Recognizing a putative quinol monooxygenase with a nanobody

A surface that mixes hydrocarbon with charge poses a chemical problem. A binder gains by covering nonpolar side chains, but it pays for stripping water from the charged groups beside them unless it offers them new partners. This putative quinol monooxygenase from Rhizobium presents such a surface, with helices and strands that carry leucine, valine and alanine among acidic and basic residues.

The target sequence is: MVRLKIHPGKLDEFKRIAADSIRVAREKDTGTIRYDIFLNDNETEAVVYEEFANPAARLEHLANLDGNVAGMLAIVDMQAVVSF

The starting nanobody is: QVQLQESGGGLVAAGGSLRLSCAASGNTFSLDIMGWYRQAPGKERELVASILVGGSALYADSVKGRFTISRDNAKNTVYLAMASLKPEDTAVYYCAAGSLDRITSPSSWDDAYDYWGQGTQVTVSS

Residues are numbered sequentially along each chain, without an antibody numbering scheme. All structures and effects on binding are computed, from a structure prediction model's assessment of the interface, and none is measured.

The starting design, which serves as the first running best, meets the target through its three binding loops, CDR1, CDR2 and CDR3. Each new design is made from the running best and compared with it.

The first design carries L100G in CDR3 and ranks worse. The binder's Leu100 rests against Leu73 on a target helix, and with glycine there the model finds no dependable placement for the nanobody. Glycine removes the side chain and loosens the backbone, either of which could unsettle the loop.

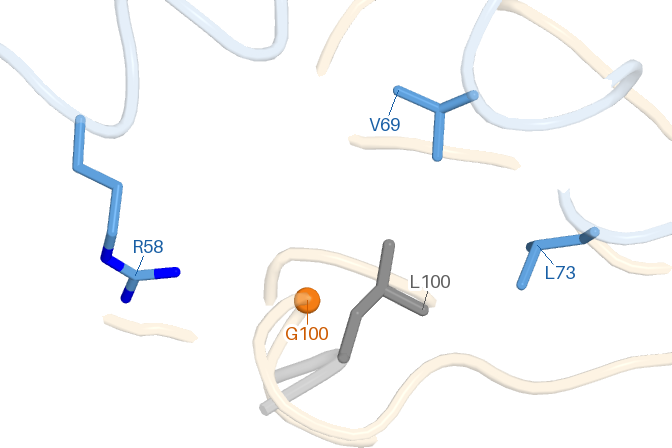
L100G beside target Arg58, Val69 and Leu73, with the old side chain gray, the new one orange and target residues blue. The close-ups each come from a single predicted structure, whose polar contacts are dashed; a bond that most other predictions lack is treated as absent in the text.

With L52D in CDR2, the nanobody is expected to be a weaker binder. Its Leu52 covers the target's helical residues Val69 and Ala70, while the aspartate variant has no reliable binding geometry. A carboxylate is costly to remove from water, and these nonpolar side chains offer nothing in return.

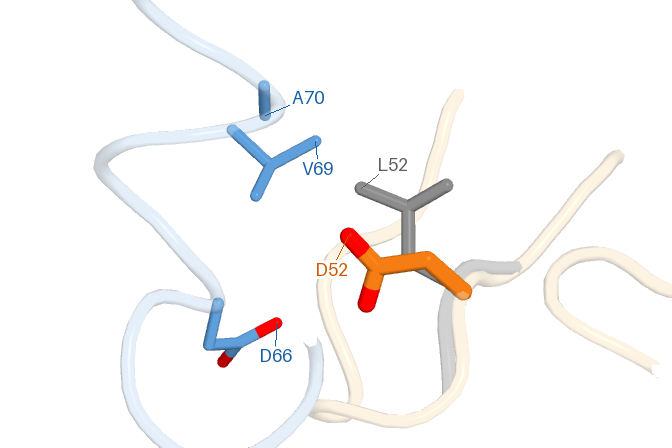
L52D laid onto the earlier design's pose, near target Asp66, Val69 and Ala70.

L52N, at the same position, ranks worse. Asparagine is neutral and close to leucine in size, yet the modelled complex is again uncertain. Charge alone therefore seems not to be the difficulty, and the patch at Val69 and Ala70 probably needs a hydrocarbon partner.

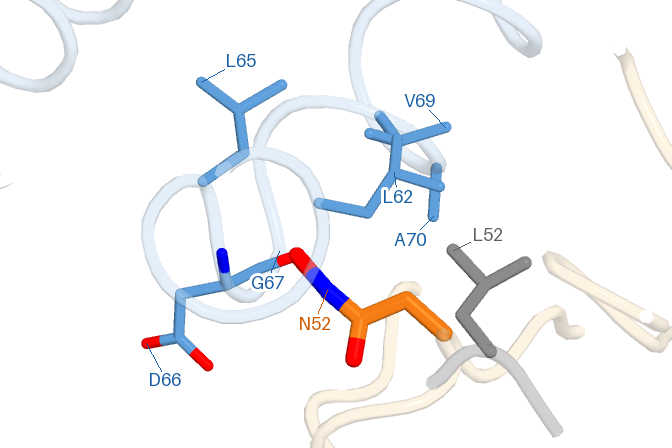
L52N among target Leu62, Asp66, Val69 and Ala70.

The change T28F in CDR1 gives a design that ranks worse. The binder's Thr28 only grazes target Leu59, and the phenylalanine variant cannot be placed with confidence. So faint an original contact does not explain the result.

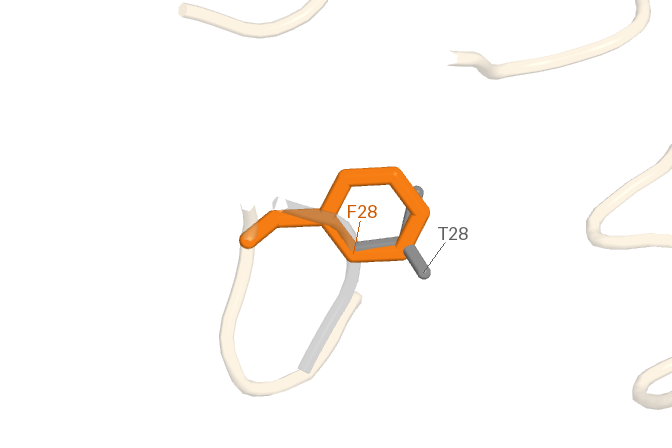
T28F laid onto the earlier design's pose, with no target residue close enough to draw.

Combining S56E in CDR2 with L100A in CDR3 yields a predicted weaker binder. The binder's Ser56 hydrogen bonds to Asp66 in a target loop, and Leu100 touches Leu73. The variant's position on the target is unresolved. Glutamate could repel Asp66, and alanine offers little nonpolar surface, but the two effects cannot be separated.

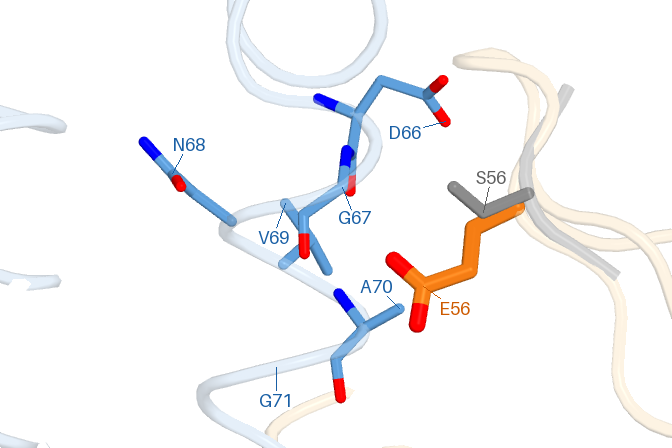
S56E laid onto the earlier design's pose, near target Asp66, Gly67 and Ala70.

A design with D32Y in CDR1 ranks worse. The binder's Asp32 forms a salt bridge with target Arg58 and lies against Leu62 on the same helix. With tyrosine, no trustworthy arrangement emerges, plausibly because a bulky neutral ring replaces the arginine's compact, oppositely charged partner.

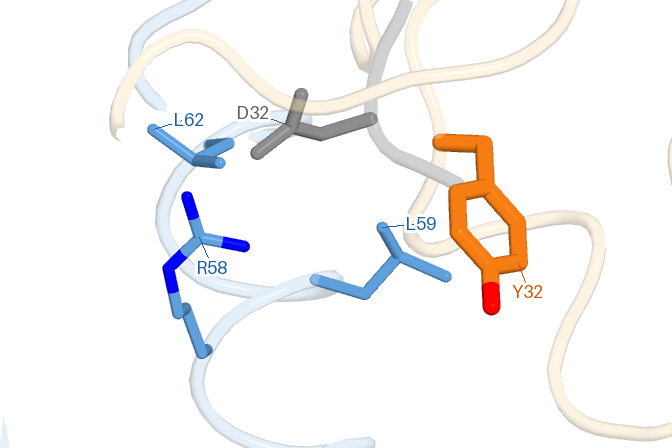
D32Y laid onto the earlier design's pose, beside target Arg58, Leu59 and Leu62.

L52E returns to CDR2 and is expected to weaken binding. Glutamate reaches farther than aspartate, but it too leaves the docking uncertain. The polar replacements fail whether short or long, charged or neutral, which supports the inference that leucine's nonpolar cover of the Val69 patch matters.

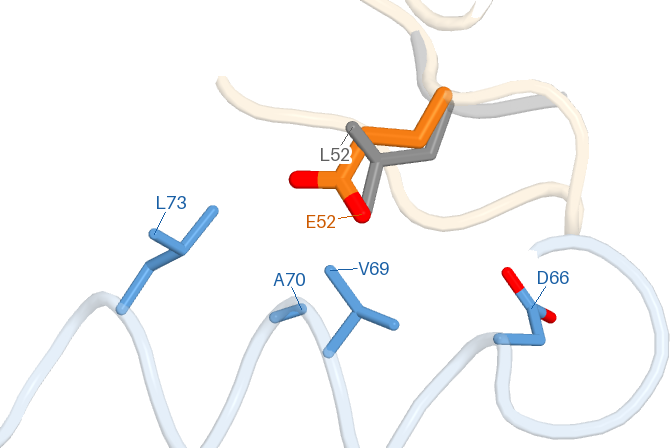
L52E laid onto the earlier design's pose, near target Asp66, Val69, Ala70 and Leu73.

D32L in CDR1, together with P106R in CDR3, ranks worse. Beforehand, the binder's Asp32 pairs with Arg58 and its Pro106 touches the target's Asp77. Afterward, the model cannot settle on a complex. Leucine cannot form the salt bridge, which fits the tyrosine result, although the new arginine may share responsibility.

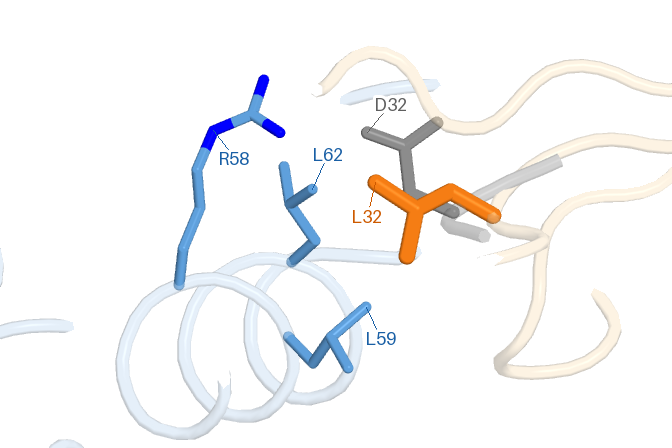
D32L beside target Arg58, Leu59 and Leu62.

The design with F29L in CDR1 ranks better. The binder's Phe29 sits against target Ala56, whereas Leu29 lightly brushes Pro55 and Leu59 on the same helix. A smaller, more flexible side chain may fit here more easily, though such light contacts do not clearly account for the gain. This design becomes the running best.

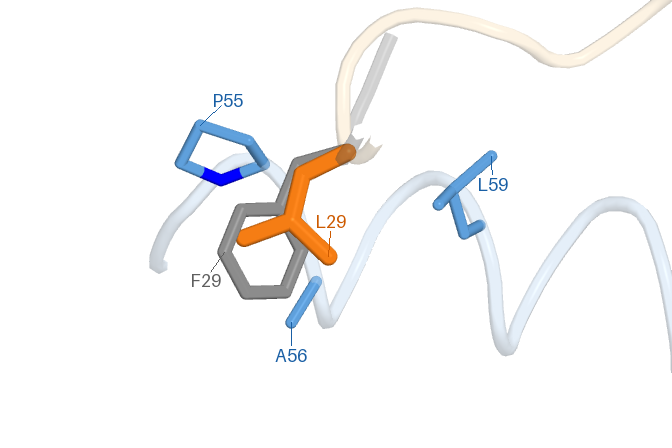
F29L near target Pro55, Ala56 and Leu59.

Adding V53I in CDR2 and L100V in CDR3 gives what is expected to be a much stronger binder. Ile53 keeps the valine's contacts with target Leu62 and Ala63 but leaves Leu59, while Val100 meets Val69 in place of Leu73. Elsewhere, the binder's Leu29 settles against Pro55 and Ala56, and its Thr104 gains a main-chain hydrogen bond with Met78 on a target strand. The binder's Leu52 loses touch with Ala70, and its Ile103 with Met78. These scattered shifts suggest that the interface reseats itself, and neither change can be credited alone. Both are carried forward.

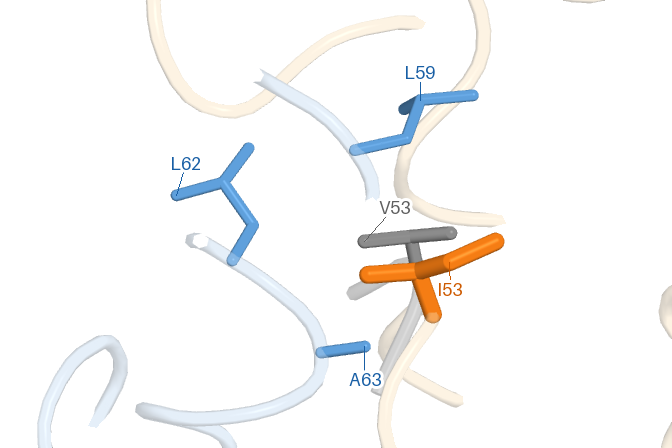
V53I against target Leu59, Leu62 and Ala63.

T104W in CDR3 ranks far worse. Tryptophan retains the threonine's main-chain hydrogen bond with Met78 and also spreads across target Met78, Gln79 and Ala80. More contact is thus no guarantee of a better interface. The large ring may strain the loop, but the contacts themselves do not reveal the cause.

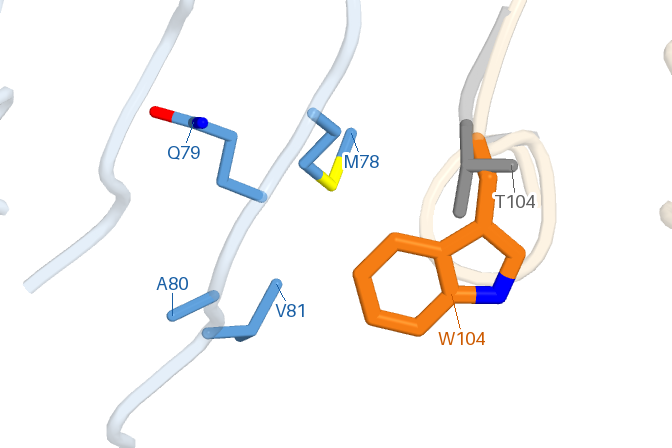
T104W alongside target Met78, Gln79, Ala80 and Val81.

With Y113F in CDR3, the ranking is essentially unchanged. Neither residue makes a lasting contact with the target, so the hydroxyl appears to have no role in recognition. The running best keeps its tyrosine.

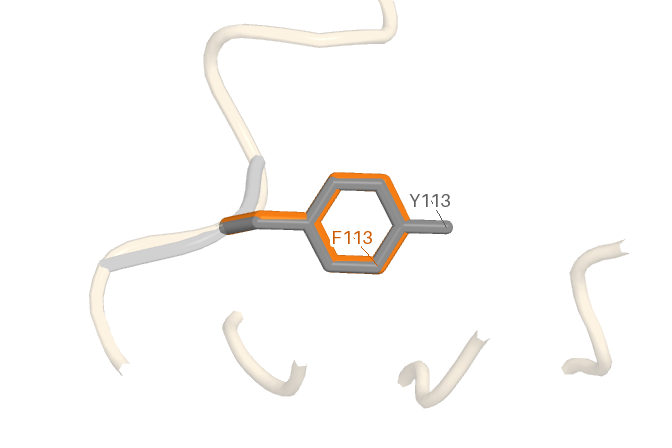
Y113F, with no target residue close enough to draw.

The pair D32E in CDR1 and G55K in CDR2 produces a predicted much weaker binder. Glu32 preserves the salt bridge to target Arg58 and the contact with Leu62, and Lys55 preserves the glycine's backbone hydrogen bond to Asp66. Around them, the binder's Leu29 pulls away from Pro55 and Leu59, and its Ser99 loses a hydrogen bond to Arg58, while Ile53 gains Leu59 and Val100 gains Leu62. The longer acid may displace CDR1, or lysine may disfavor a turn that glycine permits. This design cannot distinguish the two.

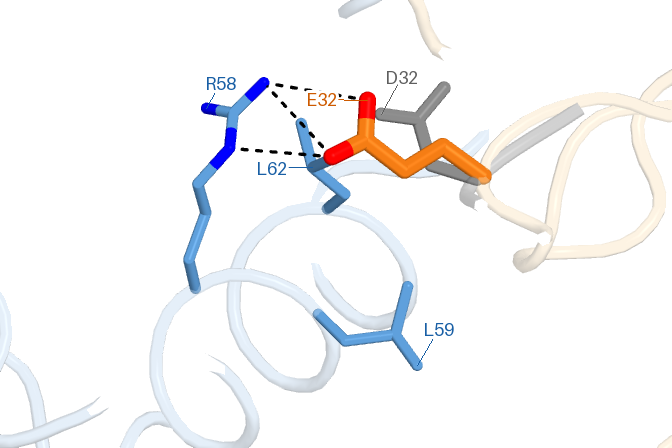
D32E beside target Arg58, Leu59 and Leu62.

P106G in CDR3 ranks about level with the running best. The binder's Pro106 by now lies against target His7 and Ala74. Glycine gives up those contacts and instead uses its backbone to hydrogen bond with Val76 and Asp77 on the strand. The exchange appears roughly even, and proline stays.

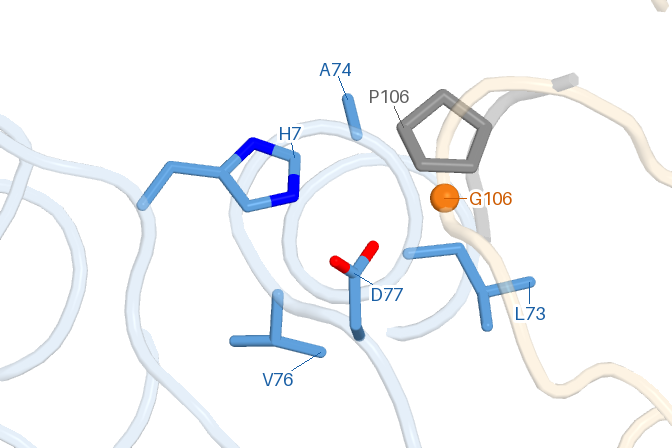
P106G near target His7, Ala74, Val76 and Asp77.

A much weaker binder is expected from V100G in CDR3. The binder's Val100 touches target Val69, and without its side chain the predicted placement becomes unreliable. Glycine has now fared poorly against both leucine and valine, suggesting that this position needs some nonpolar bulk, a firmer backbone, or both.

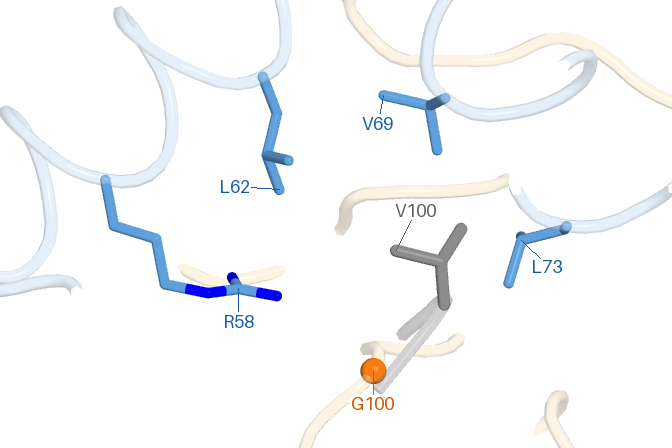
V100G laid onto the earlier design's pose, near target Arg58, Leu62, Val69 and Leu73.

The neighboring CDR3 change D101Y ranks better. The binder's Asp101 forms a salt bridge with Arg58, though in the starting design it also lies close to the target's acidic Glu50. Tyr101 hydrogen bonds to Glu50 and nestles against that residue, Arg58, Ala80 and Val82. The binder's Ser99 loses its hydrogen bond to Arg58, while the backbone of Leu29 gains one. Tyrosine probably suits this mixed pocket because its ring covers nonpolar surface and its hydroxyl can donate a hydrogen bond to a carboxylate. With Asp32 still available to Arg58, this second acid seems dispensable. The change joins the running best.

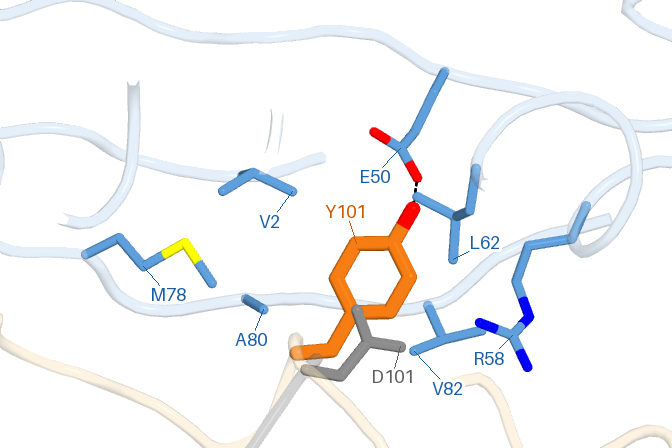
D101Y among target Glu50, Arg58, Ala80 and Val82.

S56Y in CDR2 makes no appreciable difference to the ranking. The binder's Ser56 hydrogen bonds to target Asp66 and to the backbone of Gly67. Tyrosine keeps only the bond from its own backbone to Asp66, but lays its ring over Asp66, Gly67 and Ala70. The added coverage apparently offsets the lost polar contacts, and serine is retained.

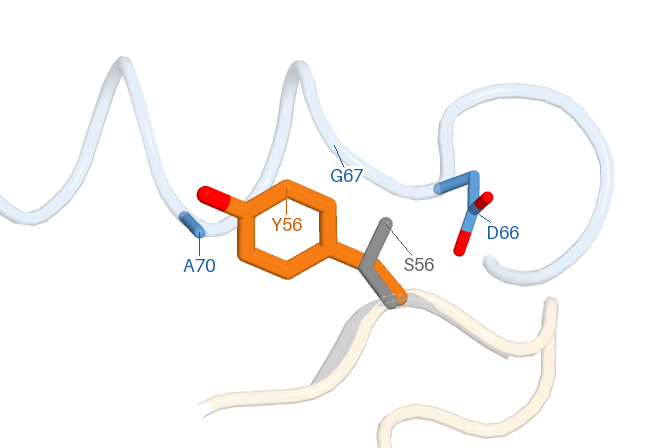
S56Y beside target Asp66, Gly67 and Ala70.

The design with T104L in CDR3 ranks worse. The main-chain hydrogen bond to target Met78 survives, and leucine adds no new contact. Since tryptophan also keeps this bond and fares poorly, the side chain seems to matter in its own right. Threonine's small size, polarity or preference for an extended backbone may suit pairing with the strand.

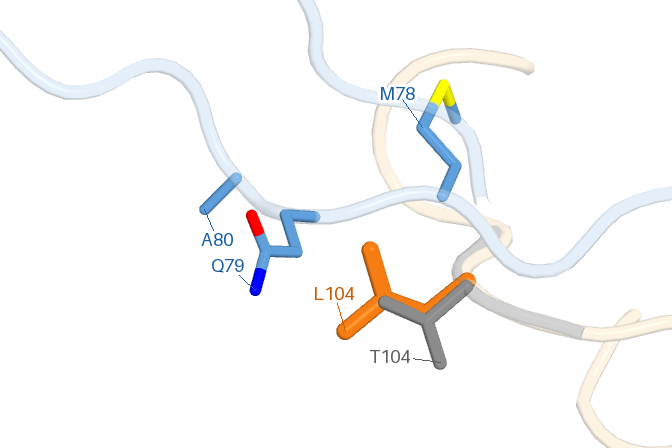
T104L alongside target Met78, Gln79 and Ala80.

The best design overall carries F29L, V53I, L100V and D101Y. It ranks far better than the starting nanobody, and its interface is predicted with confidence.

Its sequence is: QVQLQESGGGLVAAGGSLRLSCAASGNTLSLDIMGWYRQAPGKERELVASILIGGSALYADSVKGRFTISRDNAKNTVYLAMASLKPEDTAVYYCAAGSVYRITSPSSWDDAYDYWGQGTQVTVSS

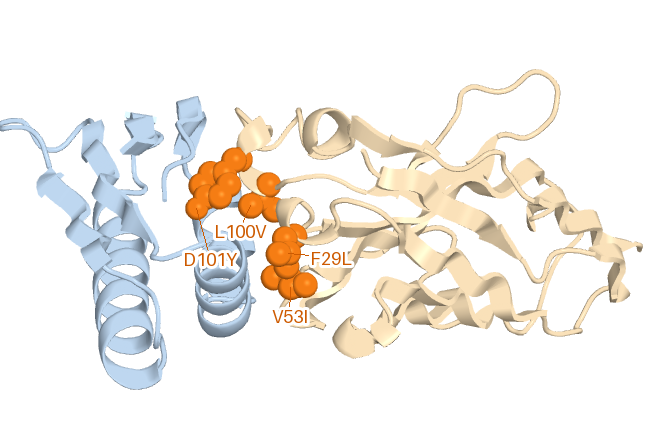
The whole final complex, with the target pale blue, the binder pale orange and the side chains that differ from the start as orange spheres.

Against this target, the predictions favor aliphatic side chains along the helices. The binder's Leu29 lies over Pro55, Ala56 and Leu59, Ile53 meets Leu62 and Ala63, and Leu52 and Val100 share Val69. Its Ile103 and Trp109 cover Leu73, although neither is varied here. Around this nonpolar center, the favored binder offers aspartate at position 32 for Arg58, tyrosine at 101 for Glu50 and its nonpolar neighbors, and threonine at 104 for backbone pairing with Met78. The CDR2 backbone at Gly55 and Ser56 holds the target's Asp66.

The predictions tolerate tyrosine at binder position 56, glycine at 106 and phenylalanine at 113. They disfavor polar residues at 52, glycine at 100, phenylalanine at 28, tyrosine in place of the acid at 32, larger hydrophobic residues at 104, and glutamate at 32 combined with lysine at 55.